The target is the sensory transduction regulator from Cellulomonas marina, possibly one domain of it, and the binder is a nanobody numbered sequentially along its chain.

Target sequence: MARISTVSAEDVARSSDAVARSFVEESPAGWVSAELVYLELGKTGEMRAFTTGPDGRTVRVKMPMSTVDAFDSLRAAMFRPGEGAWFTATCRISAERRVSFNFDFDSEPAFSSEISLGHVLEEMQTYPRDDAHTPVWLADRLVAAREWEQRV

Starting nanobody, the first parent: QVQLVESGGGLVQPGGSLRLSCAASGFTYDIFVMGWYRQAPGKQRELVARFFSGGSTEYADSVKGRFTISGDNAKNTVYLQMNSLKPEDTAVYYCNAHESNWDGNPSLTIYWGQGTQVTVSS

Every structure here, and every gain, loss or neutral result, is a computational estimate rather than a laboratory measurement.

## Arginine at position 108

Leu108 sits in CDR3, the nanobody's longest binding loop. What happens when a charged side chain takes its place, as in p.Leu108Arg?

The modelled interface deteriorates sharply, and the parent is kept. In the parent, Leu108 rests against the target's Phe101, on a strand, and its backbone hydrogen-bonds with the backbone of that same residue. With Arg108 the model no longer places the binder reliably, so no new contacts can be read. A likely reason is that a long, charged side chain is a poor replacement for a greasy one beside Phe101.

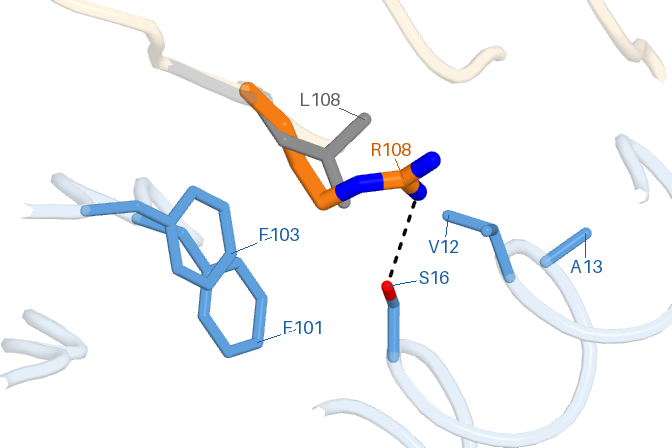
Close-up of p.Leu108Arg, with the old side chain in gray, the new one in orange and target residues Val12, Ala13, Ser16, Phe101 and Phe103 in blue. Here and below, any dashes link polar atoms that lie close in one sampled model; some don't hold up in repeat predictions, and the text doesn't count them.

## Proline at position 111

Near the end of CDR3, Tyr111 only grazes the target's Arg97 and Arg98. Does it matter if this residue becomes proline, p.Tyr111Pro?

It matters a great deal: the substitution is predicted to be very harmful, and the parent stays in place. The original contact is slight, yet the model loses its confidence in where the binder sits. Proline restricts the backbone, and the neighbors at 110 and 112 both pair with the target through theirs, so the damage may come from the loop's shape more than from the lost ring.

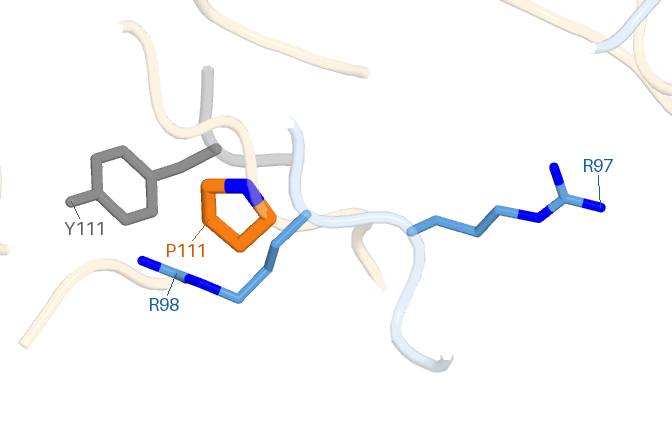
Close-up of p.Tyr111Pro beside target residues Arg97 and Arg98.

## Leucine at position 30

Asp30 lies in CDR1 and has no lasting contact with the target. What should we expect of p.Asp30Leu, which trades a negative charge for a hydrophobic side chain?

Predicted binding is essentially unchanged, so the parent is retained. Leu30 finds no lasting contact either. Nearby, Phe32 of the binder loses its touch on the target's Val12, with little apparent cost. The simplest inference is that a side chain that doesn't reach the target has little influence, whether charged or greasy.

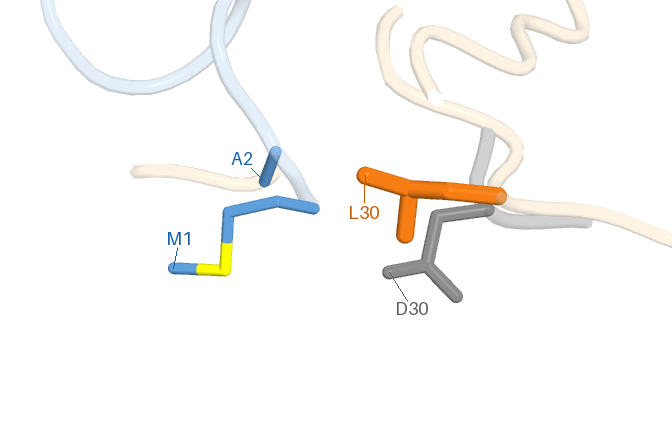
Close-up of p.Asp30Leu, with target residues Met1 and Ala2 drawn.

## Tryptophan at position 52

Phe52, in CDR2, lies against the target's helical residues Ala9, Glu10 and Ala13. If one aromatic ring works there, what does the larger one in p.Phe52Trp do?

This design is predicted to bind much more weakly, and the parent carries on. The contact list alone doesn't explain it: Trp52 still touches Ala9, Glu10 and Ala13, and the only listed loss is Phe32's contact with Val12. Perhaps the double ring is simply too big for the space, but that is a guess based on size.

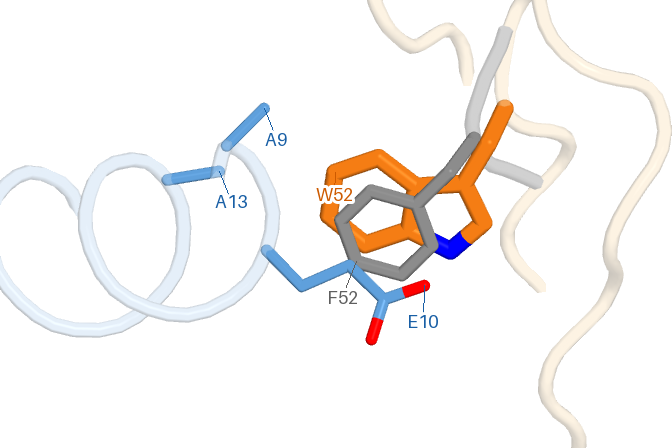
Close-up of p.Phe52Trp against target residues Ala9, Glu10 and Ala13.

## Aspartate at 58 with valine at 110

Now two substitutions arrive together: p.Glu58Asp in CDR2 and p.Ile110Val in CDR3. Each keeps the character of its side chain but trims it. Is a little shortening tolerated?

Not in this combination: the modelled interaction gets far weaker, and the parent is unchanged. Asp58 keeps the salt bridge to the target's Arg14. Val110 keeps its backbone hydrogen bonding with Val99 but loses the side-chain contacts with Ser16 and Val99. Elsewhere, His98 drops its hydrogen bond to Asp17, while Tyr37 gains contact with that residue. The lost contacts at 110 may contribute, but this design can't separate the two substitutions.

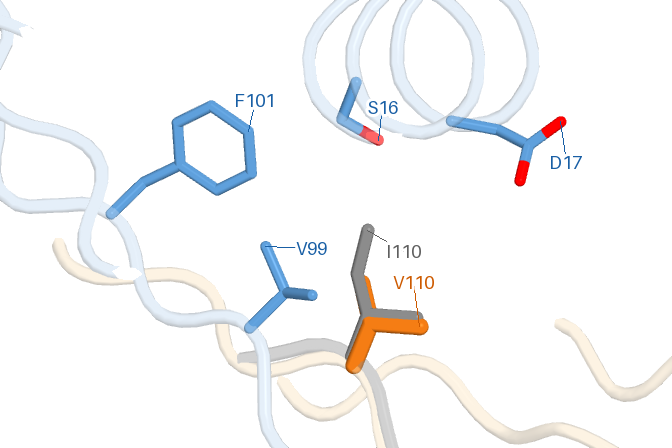
Close-up of p.Ile110Val, one of the paired substitutions, with target residues Ser16, Asp17, Val99 and Phe101.

## Tyrosine at position 108

Back to Leu108, next to the target's Phe101. Could an aromatic side chain, p.Leu108Tyr, do the job by stacking with that phenylalanine?

The model says no: predicted binding is greatly reduced, and the parent remains. As with arginine here, the binder's placement becomes uncertain, so no replacement contact can be trusted. Tyrosine and arginine differ in charge, but both are larger than leucine and both carry a polar end, either of which could be a poor match for this spot.

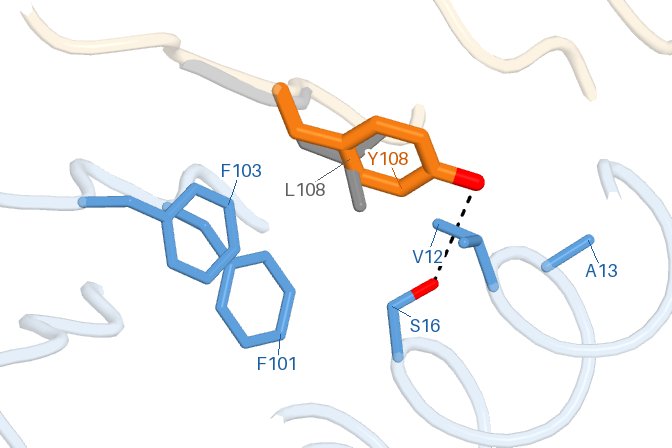
Close-up of p.Leu108Tyr near target residues Val12, Ala13, Ser16, Phe101 and Phe103.

## Glutamine at position 52

What if the ring in CDR2 is replaced by a flexible, polar side chain, p.Phe52Gln?

The substitution is predicted to be severely harmful, and the parent is kept. Phe52's contacts with Ala9, Glu10 and Ala13 all vanish, Gln52 makes no lasting ones of its own, and the whole binder is modelled in a different position. Glutamine offers no aromatic surface to set against the two alanines, which probably costs the loop its hold on this helix.

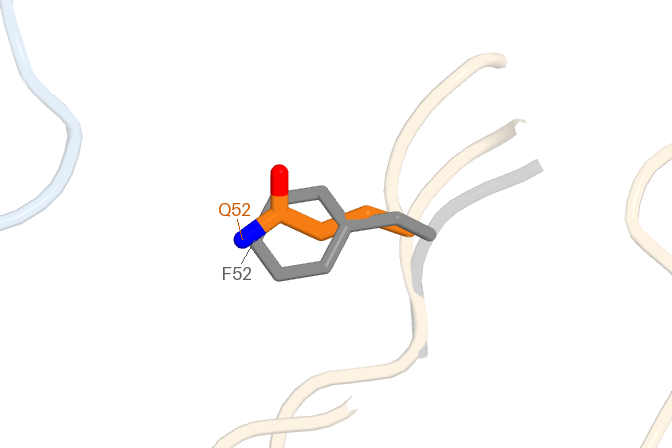
Close-up of p.Phe52Gln, with the old binder laid onto the new pose and no target residue near enough to be drawn.

## Tyrosine at position 100

Ser100, in CDR3, just brushes the target's Ile4. Would a large aromatic side chain, p.Ser100Tyr, make more of that neighborhood?

It does make more contacts, yet the modelled interface plainly deteriorates and the parent stays. Tyr100 touches Ile4 and Met78, but Trp102 loses Met78. Farther away, Trp112 loses its backbone hydrogen bonding with Arg97, Gln114 lets go of Arg97, and Arg45 ends up near that same positive charge. Asn105 and Ser107 gain contacts with Asp104 and Asn102. The likely lesson is that a bulky newcomer can displace partners already in place.

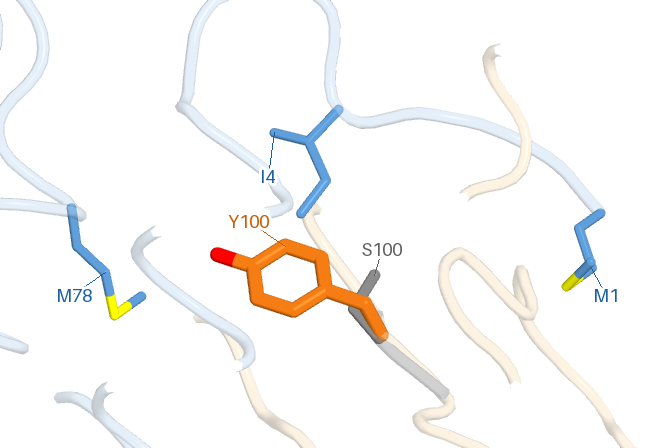
Close-up of p.Ser100Tyr with target residues Met1, Ile4 and Met78.

## Histidine at position 111

Proline at 111 changes the backbone as well as the side chain. What does a gentler swap of one ring for another, p.Tyr111His, tell us?

It is predicted to be harmful, plainly though not drastically, and the parent is retained. His111 still grazes Arg98 but not Arg97, and Gln114 loses its contact with Arg97. A smaller ring, which can also carry positive charge, is plausibly a less suitable neighbor for two arginines than tyrosine is.

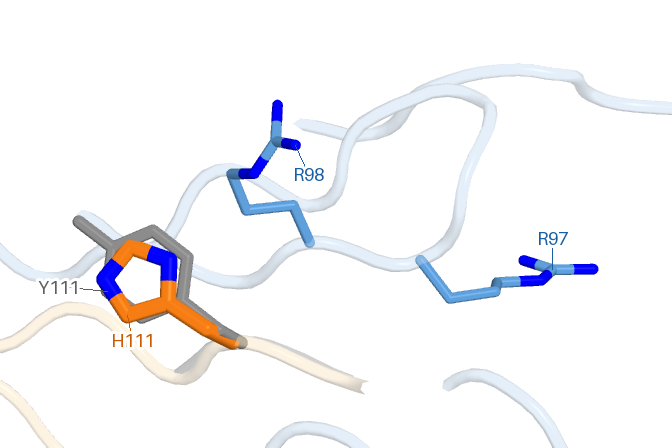
Close-up of p.Tyr111His beside target residues Arg97 and Arg98.

## Serine at position 108

Suppose the side chain at 108 becomes small instead of large, p.Leu108Ser. Is the backbone pairing with Phe101 enough by itself?

Apparently not: this design is predicted to bind far more weakly, and the parent holds its place. Ser108 keeps the backbone hydrogen bonding with Phe101 but loses the side-chain contact, while Tyr37 gains a touch on Arg21. The inference is that leucine's greasy bulk matters here in addition to the backbone pairing.

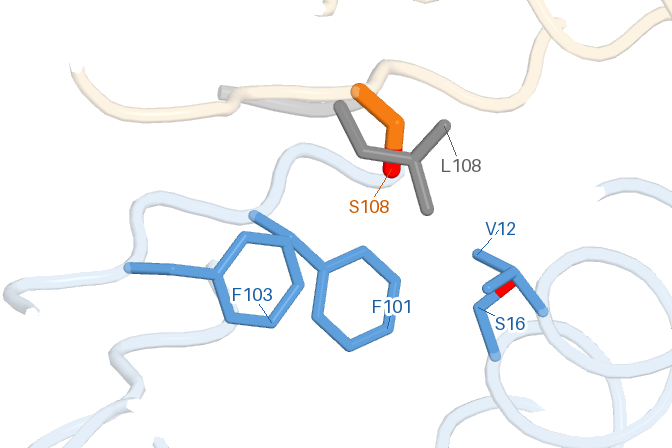
Close-up of p.Leu108Ser with target residues Val12, Ser16, Phe101 and Phe103.

## Asparagine at position 52

And a shorter polar side chain in CDR2, p.Phe52Asn?

Predicted binding is again reduced by a wide margin, so the parent continues. The phenylalanine's contacts with Ala9, Glu10 and Ala13 can't be replaced with any certainty, because the model no longer settles on a reliable placement. Like glutamine, asparagine is polar and has no ring, which fits poorly with a site lined partly by alanines.

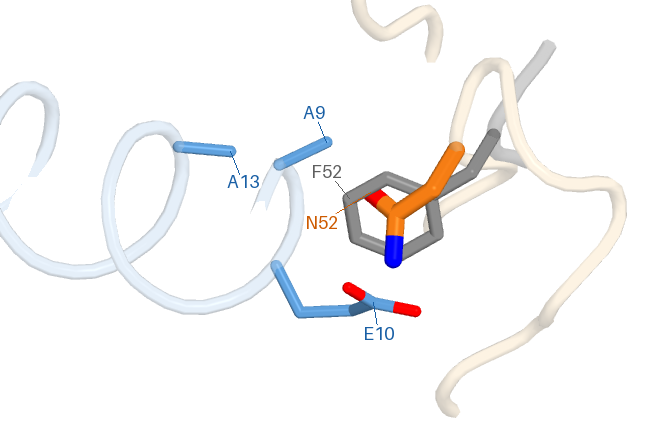
Close-up of p.Phe52Asn, laid onto the earlier design's pose, with target residues Ala9, Glu10 and Ala13.

## Alanine at position 100

Tyrosine enlarges position 100. What does trimming it do, as in p.Ser100Ala?

The modelled interface improves, and this design becomes the new parent. Ala100 itself touches nothing lastingly, and Trp102 loses Met78. The visible gains belong to Asn105, which now contacts Phe103 and Asp104 and makes a side-chain hydrogen bond to the backbone of Phe105. Removing a hydroxyl that had no partner may help, but how that leads to the changes at Asn105 isn't clear from the contacts.

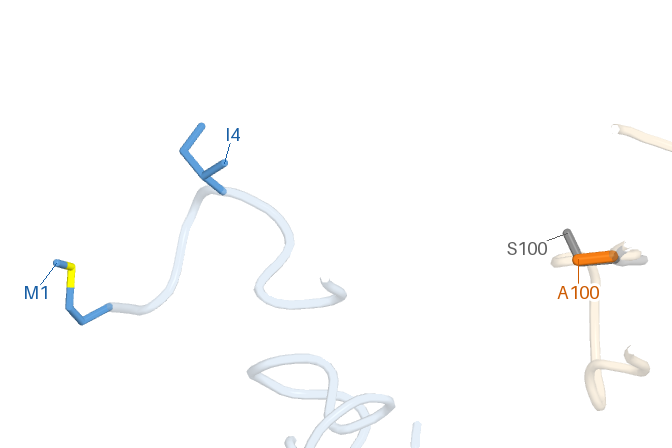
Close-up of p.Ser100Ala with target residues Met1 and Ile4.

## Threonine at position 50

Arg50, in CDR2, has a mixed setting: it forms a salt bridge with the target's Asp17 but lies close to the positively charged Arg14. Is the charge worth keeping, or does p.Arg50Thr relieve a clash?

The charge looks well worth keeping: the substitution is predicted to be very harmful, and the alanine-bearing parent stays. Thr50 makes no lasting contact, the salt bridge is gone, and His98 also loses its hydrogen bond to Asp17. The attraction to Asp17 seems to outweigh any repulsion from Arg14.

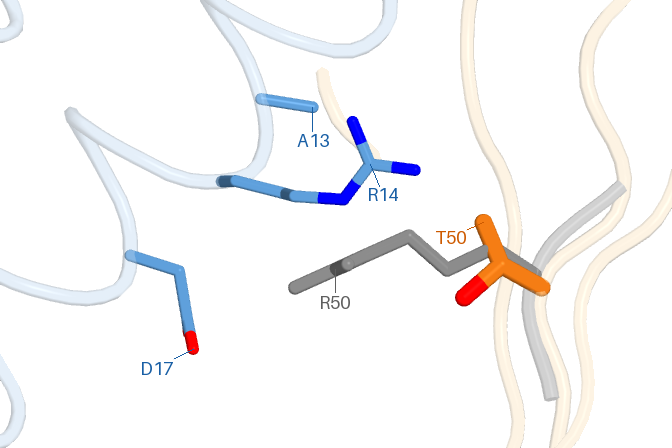
Close-up of p.Arg50Thr near target residues Ala13, Arg14 and Asp17.

## Tryptophan at position 58

Glu58 forms the other CDR2 salt bridge, this one with Arg14. What follows when p.Glu58Trp removes it?

Surprisingly little: the substitution is predicted to be harmless, neither better nor worse, and the parent is kept. Trp58 only skims Glu10, and Ser56 loses its hydrogen bond to Glu10. Against that, Arg50 gains contact with Ala13 and is no longer crowded by Arg14, while Tyr37 touches Asp17. These gains may offset the lost salt bridge.

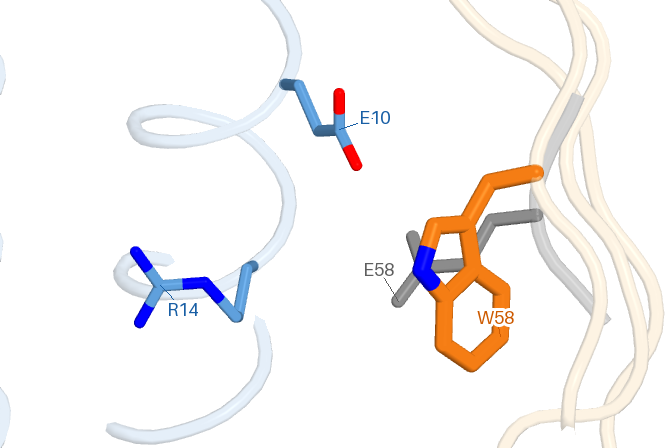
Close-up of p.Glu58Trp with target residues Glu10 and Arg14.

## Phenylalanine at position 98

His98, in CDR3, touches Ala13 and hydrogen-bonds to Asp17. Would p.His98Phe, which keeps a ring but gives up that bond, be a fair trade?

By this estimate it is better than fair: the design is predicted to bind more tightly and becomes the parent. Phe98 lies against both Ala13 and Asp17, while Ile110 loses its contact with Ser16. A plausible reason is that a fully hydrophobic ring suits Ala13 better, and that this outweighs the hydrogen bond.

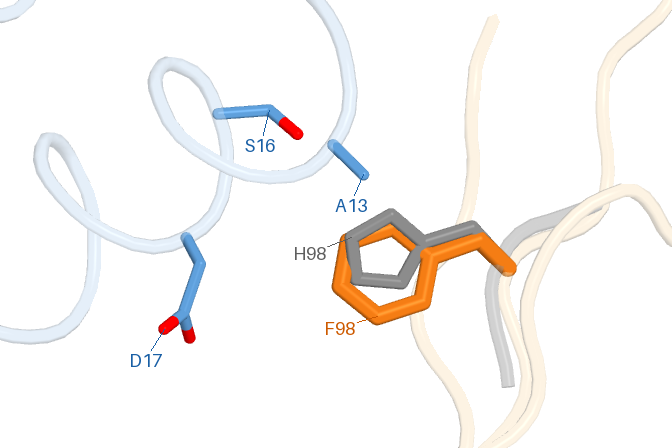
Close-up of p.His98Phe with target residues Ala13, Ser16 and Asp17.

## Phenylalanine at position 109

Does the same ring help farther along CDR3, at p.Thr109Phe?

Predicted binding stays about where it was, and the parent is not replaced. Thr109 touches Arg98; Phe109 touches Ser100 instead, and Ser107 gains a hydrogen bond to Asn102. One modest contact is exchanged for another, which may be why the extra aromatic surface brings no net benefit.

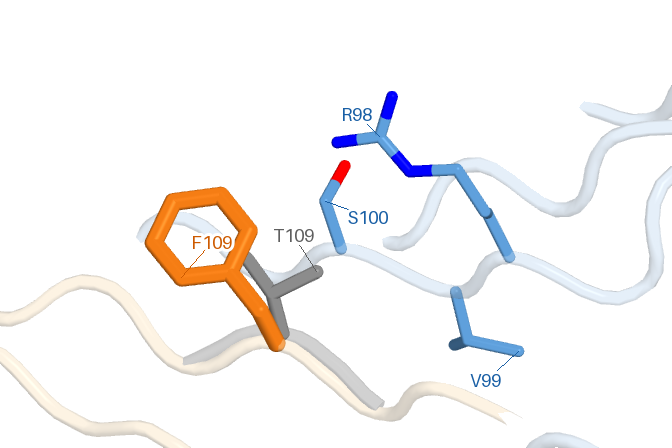
Close-up of p.Thr109Phe with target residues Arg98, Val99 and Ser100.

## Tyrosine at 52 with alanine at 106

Two substitutions come together once more: p.Phe52Tyr in CDR2 and p.Pro106Ala in CDR3. Can one ring gain a hydroxyl while a proline shrinks?

Yes, as far as the model can tell: the pair is predicted to be helpful, and it is carried forward as the new parent. In the previous parent Phe52 touches only Glu10; Tyr52 reaches Ala9, Glu10 and Ala13. Ala106 gives up side-chain contacts with Met78, Phe103 and Phe105 but keeps its backbone hydrogen bonding with Phe103. Trp102 gains Val12, and Val33 loses Ala13. The broader contact at 52 may help, though neither substitution can be credited alone.

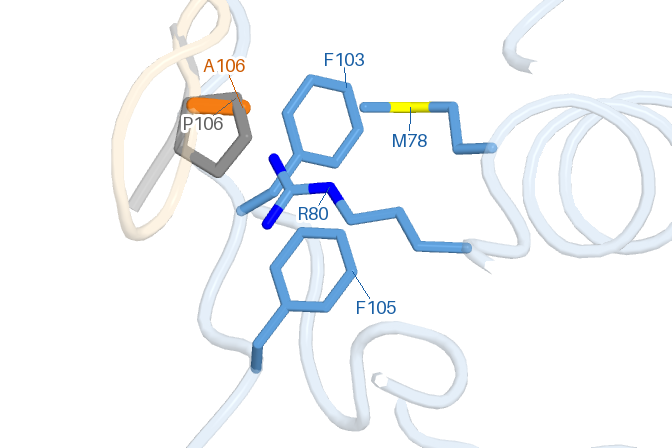
Close-up of p.Pro106Ala, one of the paired substitutions, with target residues Met78, Arg80, Phe103 and Phe105.

## Leucine at position 100

Ala100 leaves Ile4 untouched. What does a medium-sized hydrophobic side chain do there, p.Ala100Leu?

The modelled interaction gets stronger, and this design replaces the parent. Leu100 now meets Ile4, as does Phe32, and Trp102 contacts Arg3 and Met78 while giving up Val12. Asn105 loses Phe103. Leucine probably gains from greasy contact with Ile4 without the bulk of tyrosine.

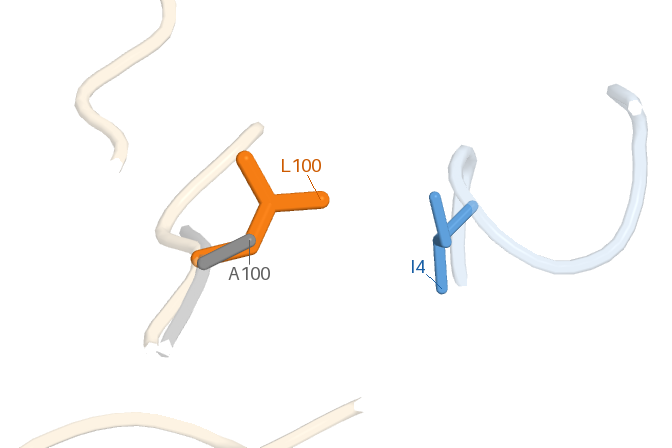
Close-up of p.Ala100Leu beside target residue Ile4.

## What this target wants

The best design overall is this last one, with Tyr52, Phe98, Leu100 and Ala106, and its predicted binding is far better than that of the starting nanobody.

Final nanobody: QVQLVESGGGLVQPGGSLRLSCAASGFTYDIFVMGWYRQAPGKQRELVARFYSGGSTEYADSVKGRFTISGDNAKNTVYLQMNSLKPEDTAVYYCNAFELNWDGNASLTIYWGQGTQVTVSS

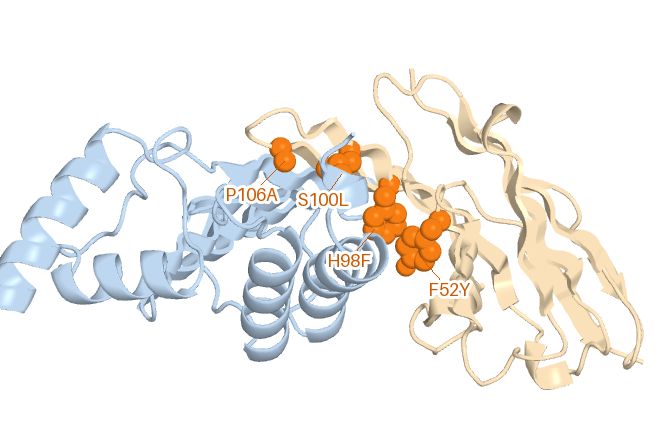
The whole final complex, with the target in pale blue, the binder in pale orange and the side chains that differ from the start as orange spheres.

The predictions favor a binder that sets hydrophobic and aromatic side chains against the target's helices while CDR3 pairs, backbone to backbone, with the strand around Val99, Phe101 and Phe103. Position 108 is the strictest: leucine is favored, and arginine, tyrosine and serine all cost heavily. Position 52 favors a single aromatic ring. Tryptophan, glutamine and asparagine do badly there, while tyrosine does well, though only alongside the alanine at 106.

At 98, phenylalanine is favored over histidine beside Ala13 and Asp17. At 100, a modest hydrophobic side chain is favored: alanine improves on serine, leucine improves on alanine, and tyrosine is too much. At 111, tyrosine is preferred to histidine and especially to proline.

Charge counts selectively. Arg50 should stay to meet Asp17, whereas the salt bridge from Glu58 to Arg14 appears dispensable, since tryptophan there is neutral. Positions 30 and 109 tolerate the changes tried. Trimming 58 and 110 together is best avoided, though which of the two does the harm remains open. Above all, the predictions caution against counting contacts: Trp52 keeps its own and Tyr100 adds some, yet both designs fare worse.